Substitutions in a minibinder against a clostridial tetraphosphatase

The target is a symmetrical bis(5'-nucleosyl)-tetraphosphatase from Clostridia, or possibly one domain of it. The site is a mostly helical surface near the C-terminal end, where leucines, a methionine and tyrosines lie among charged residues, many of them glutamates.

Target sequence: MQEDAMIPYLKKRLGKERFLHSERTANEAVRLAAVYGADKRKAYLAGMLHDIGKGMSAGELVKTASENGISIDKYEKDNPELLHGKVSAHLAKTDLGITDGEILAAIESHTTGRKNMTLLEKIVYIADLIEPGRNFEGLREIRELAYKDIDAAARLALSHVMLYVKEKGLTLHPNSAEAYEYLKPEDSV

Starting binder: MTEEERYKRFYEDFKENKNYFFRLFLRFLPPETGFPLPSDTKVEDLSEEEQKKIFEAMYRYIFS

The binder has 64 residues in three helices and their loops. All substitutions are in the binder, and every residue numbered above 64 belongs to the target. Each mutant is built on the running best, initially the starting design. The structures and effects on binding all come from computation, not experiment.

1. M1H, F28M and F63T replace Met1, which touches target Glu181; Phe28 in helix 2, which lies across His160, Leu163, Tyr164 and Glu167; and Phe63 in helix 3, which meets Met162 and Ala177. Under these substitutions, predicted binding is far worse. No reliable pose emerges, possibly because two aromatic contacts go at once.

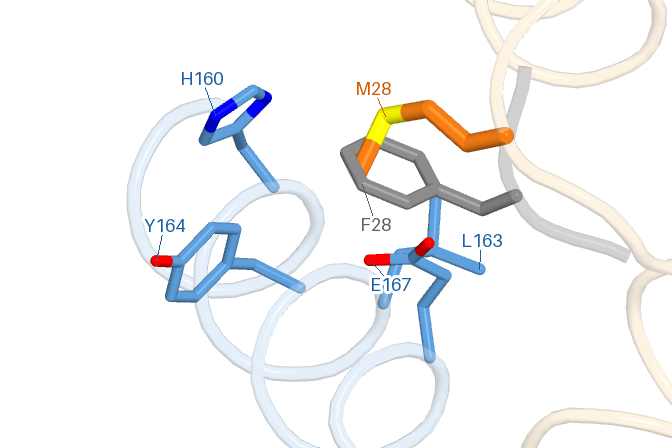
F28M beside target His160, Leu163, Tyr164 and Glu167, with the old side chain gray, the new one orange and target residues blue. The close-ups each come from a single predicted structure, whose polar contacts are dashed; the discussion ignores those that don't recur across predictions.

2. F10K, L24A and F63E alter Phe10 in helix 1, which rests on Tyr180; Leu24 in helix 2, against His160 and Leu163; and Phe63, against Met162 and Ala177. Against the running best, this mutant likely loses heavily on binding. Its placement is uncertain, but charged side chains plausibly suit these nonpolar contacts poorly.

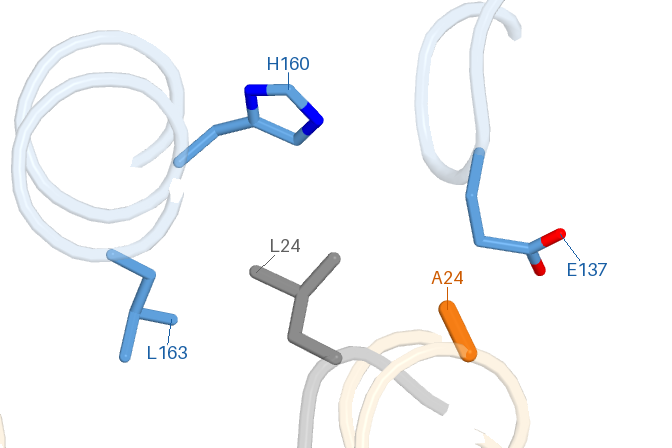
L24A overlaid on the earlier pose, with target Glu137, His160 and Leu163.

3. F10L, R23L and F28H change the rings on Tyr180 and around Leu163, plus Arg23 in helix 2, which forms salt bridges with Glu137 and Glu141. Set against the running best, the mutant shows far inferior modelled binding. It has no dependable pose; lost charge pairing and weaker packing could both contribute.

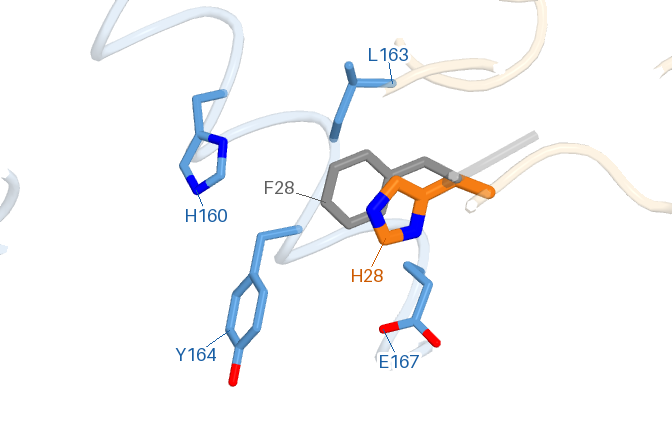
F28H with target His160, Leu163, Tyr164 and Glu167.

4. F21Y and F28N affect helix 2, where Phe21 contacts Leu156 and Ser159, and Phe28 covers the Leu163 patch. With the running best as the baseline, the pair sharply lowers predicted affinity. The new contacts are unresolved, though both substitutions add polar groups that may be costly to bury.

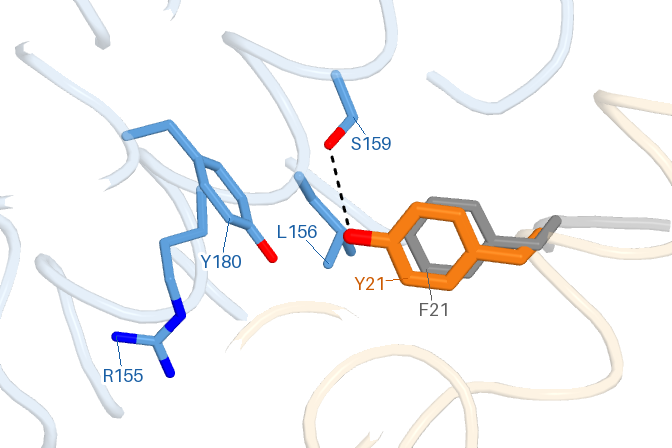
F21Y with target Arg155, Leu156, Ser159 and Tyr180.

5. F25A, R27E and Y61M replace Phe25, which has no stable target contact; Arg27, also in helix 2, which pairs with Glu167; and Tyr61 in helix 3, which touches Leu163 and Lys166 and hydrogen-bonds to the Glu167 backbone. When they are introduced, predicted binding improves, and all three carry forward. Met61 lies along Leu163, Lys166 and Glu167, Glu27 grazes Glu137, and Ala25 stays out of contact. Elsewhere, Met58 reaches Leu163 and Arg9 bonds to the Glu181 backbone, while Phe63 leaves Met162. Flexible methionine may let helix 3 settle better, but no substitution is tested alone.

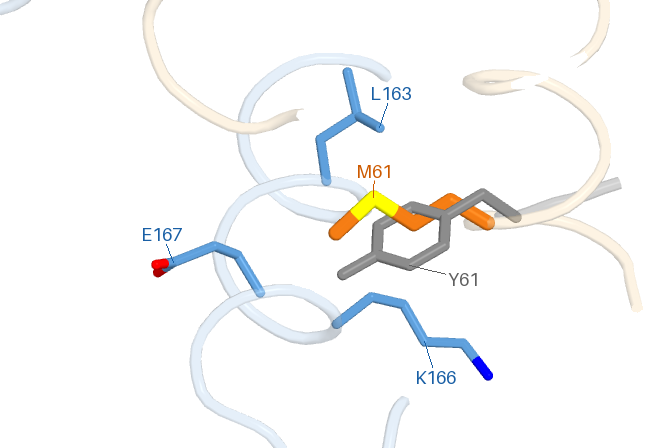
Y61M with target Leu163, Lys166 and Glu167.

6. F21N, L24Y and I62R change Phe21 on Leu156 and Ser159, Leu24 on His160 and Leu163, and Ile62 of helix 3 on Met162 and Leu163. Under this set, computed binding is much worse. No convincing complex forms, perhaps because a hydrophobic stretch becomes too polar.

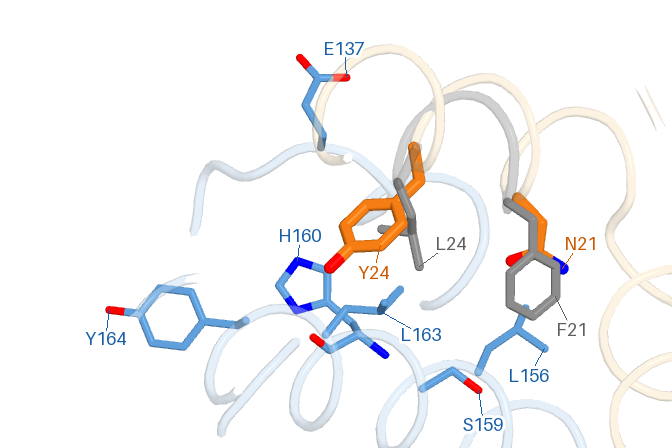
L24Y and F21N overlaid on the earlier pose, with target Leu156, Ser159, His160 and Leu163.

7. Y20S, F21L and M61L alter Phe21 on Leu156 and Ser159, Met61 beside Lys166, and Tyr20 in helix 2, which contacts Gly138, Glu141, Ile142 and Leu156 and bonds to the Leu156 backbone. Against the running best, the mutant likely loses by a wide margin. Ser20 hydrogen-bonds to His160 and the Gly138 backbone but misses Ile142. Leu21 loses Ser159, Leu61 loses Glu167, and Phe28 slips off His160. The new hydrogen bonds apparently cannot repay the lost packing.

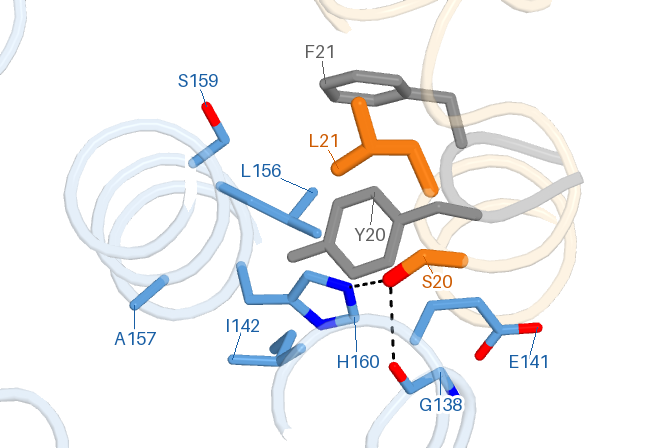
Y20S and F21L with target Gly138, Glu141, Ile142, Leu156, Ser159 and His160.

8. M1Y, F10W and L24I replace the residues on Glu181, on Tyr180, and on His160 and Leu163, respectively. Compared with the running best, predicted binding is inferior. Tyr1 keeps Glu181 and Trp10 adds Met162, but Ile24 misses His160, and Arg9 leaves Lys184 and Pro185. The bulkier ring may nudge helix 1 out of position.

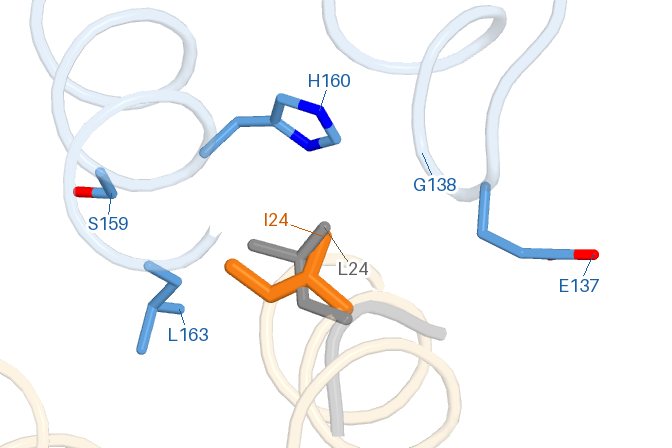
L24I with target Glu137, His160 and Leu163.

9. F10L, F28M and I62V change the contacts with Tyr180, the Leu163 patch and Met162. Relative to the running best, they greatly lower expected affinity, leaving no trustworthy pose. All three replacements are nonpolar, which suggests that size and shape matter as well as hydrophobicity.

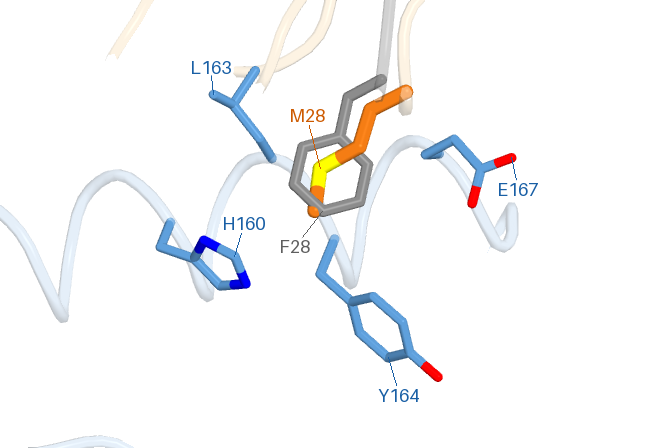
F28M with target His160, Leu163, Tyr164 and Glu167.

10. F10L, F21W and M61L replace Phe10 on Tyr180, Phe21 on Leu156 and Ser159, and Met61 on Leu163, Lys166 and Glu167. When they enter the running best, modelled binding declines steeply. The binder cannot be placed reliably, so contacts offer no explanation.

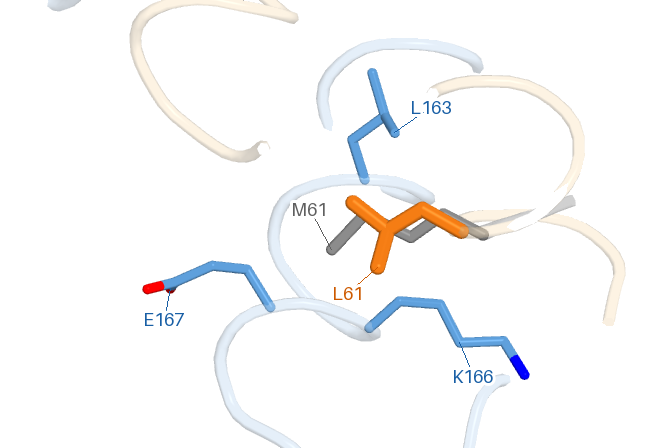
M61L overlaid on the earlier pose, with target Leu163, Lys166 and Glu167.

11. E12R and N17H change Glu12 in helix 1, which has no lasting target contact, and loop residue Asn17, which touches Leu156. Under this pair, predicted binding is better, and both carry forward. Arg12 just brushes Asp187, while His17 stays on Leu156. A broader ring or added positive charge might help, but the contacts change too little to say.

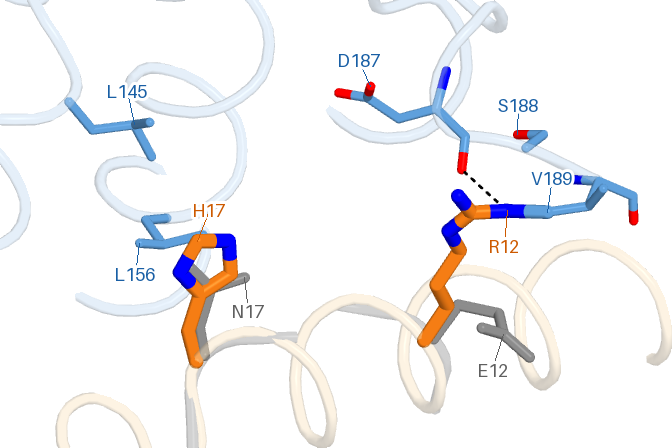
N17H and E12R with target Leu145, Leu156 and Asp187.

12. R12P, F28I and F63Y replace Arg12 near Asp187, Phe28 on the Leu163 patch, and Phe63, now on Ala177 and Tyr180. Set beside the running best, the mutant has far inferior computed binding. Its pose is unresolved; proline may disrupt helix 1, and isoleucine may cover less than the ring does.

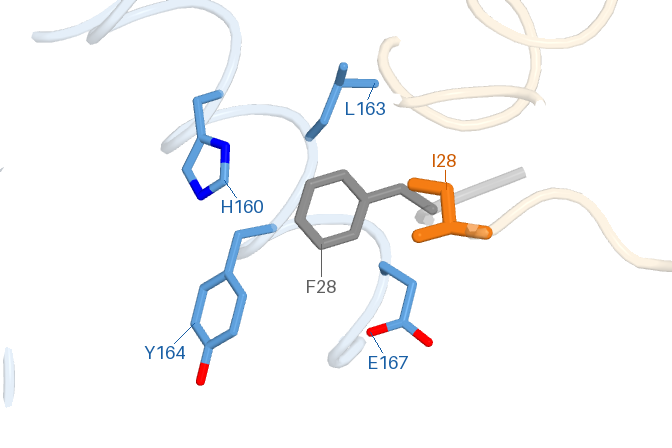
F28I overlaid on the earlier pose, with target His160, Leu163, Tyr164 and Glu167.

13. D13L and Y20F alter Asp13 in helix 1, which pairs with Arg155 and hydrogen-bonds to Tyr180, and Tyr20, which bonds to the Leu156 backbone. Taking the running best as the baseline, they lower predicted affinity severely. No clear pose remains, possibly because neither new side chain can make those polar interactions.

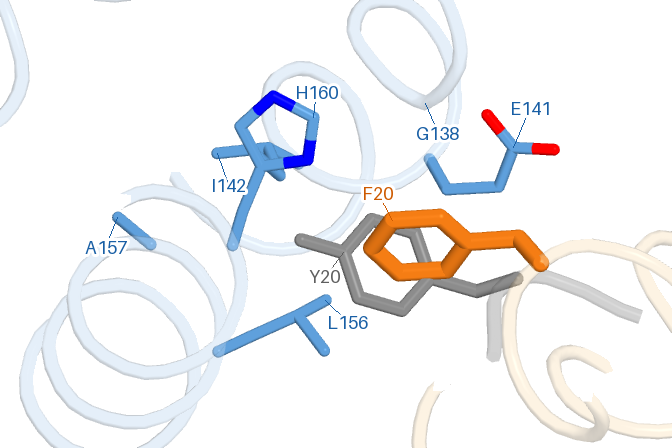
Y20F with target Gly138, Glu141, Ile142 and Leu156.

14. R9K and F21N replace Arg9 in helix 1, which touches Tyr180 and bonds to the Glu181 and Leu183 backbones, and Phe21 on Leu156 and Ser159. Once they are introduced, predicted binding declines sharply. Lys9 keeps those bonds and adds one to the Tyr180 backbone, but Asn21 hardly reaches Leu156. Tyr20 switches its hydrogen bond to His160, and Leu24 and Met58 both leave Leu163. Losing the Phe21 ring looks the likelier cause.

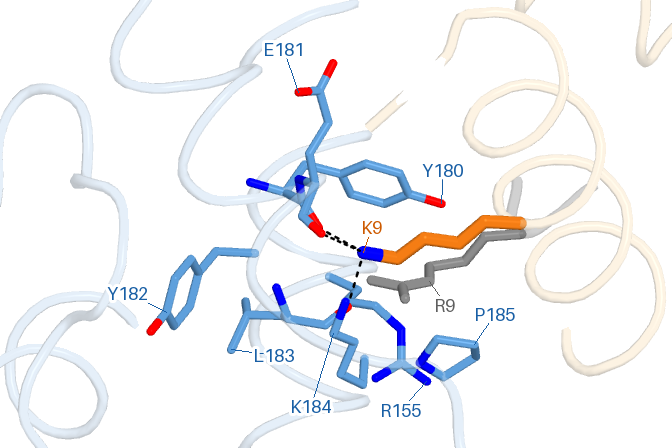
R9K with target Tyr180, Glu181, Leu183 and Pro185.

15. H17I, F21S and F28H change His17 and Phe21, both on Leu156, and Phe28 on the Leu163 patch. Against the running best, this mutant likely loses badly on binding. The complex is poorly defined, plausibly because helix 2 gives up much of its hydrophobic face.

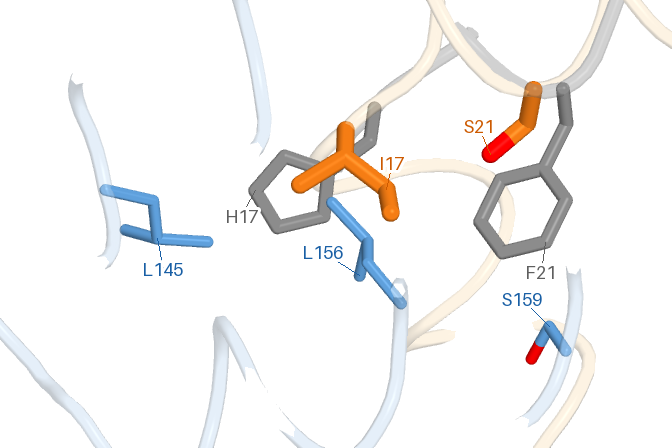
H17I and F21S overlaid on the earlier pose, with target Leu145, Leu156 and Ser159.

16. R12E, Y20F and L24R replace Arg12 near Asp187, Tyr20 with its bond to the Leu156 backbone, and Leu24 on His160 and Leu163. Set against the running best, the mutant shows superior predicted binding, and all three are kept. Arg24 forms a salt bridge with Glu137 and hydrogen-bonds to that residue's backbone and to His160. Phe20 retains the ring's packing, Glu12 has no stable contact, and Glu27 sits near the like-charged Glu137. The Arg24 network is the likeliest source of the gain, though it is not isolated. Tolerance of Phe20 here also points to D13L as the main problem in mutant 13.

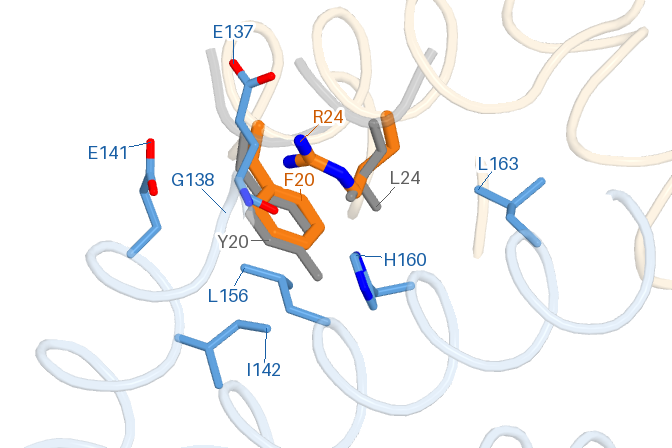
Y20F and L24R with target Glu137, Glu141, Ile142, Leu156, His160 and Leu163.

Mutant 16 is the overall best, with predicted binding far better than the start. It carries N17H, Y20F, L24R, F25A, R27E and Y61M, with position 12 back at glutamate.

Final binder: MTEEERYKRFYEDFKEHKNFFFRRALEFLPPETGFPLPSDTKVEDLSEEEQKKIFEAMYRMIFS

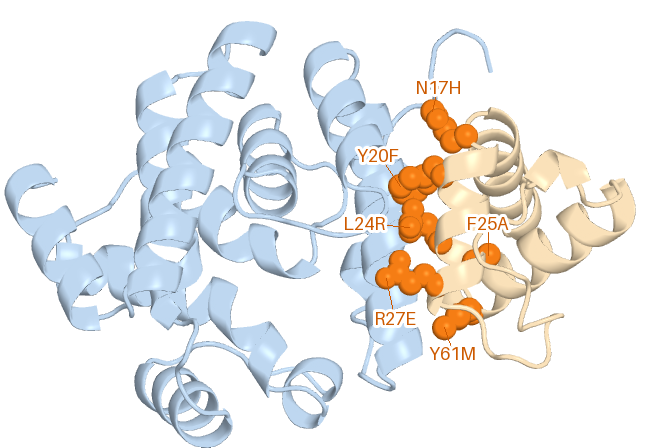
The final complex, with the target pale blue, the binder pale orange and side chains that differ from the start as orange spheres.

For this target, the predictions favor an aromatic binder face: Phe10 and Phe63 on Tyr180, Phe20 and Phe21 around Leu156, and Phe28 across His160, Leu163, Tyr164 and Glu167. Nonpolar Met58, Met61 and Ile62 complete the cover of Leu163, and His17 adjoins Leu156. Around that face they favor charges with specific partners: Asp13 for Arg155, Arg23 and Arg24 for Glu137, Arg6 for Glu181, and Arg9 for the Leu183 backbone.

They disfavor mutants that replace Phe21 or Phe28, shrink Phe10, remove Asp13, or make positions 62 and 63 polar. Because substitutions always come in groups, these positional preferences are inferences, best supported at Phe21 and Phe28, where varied replacements all accompany large predicted losses.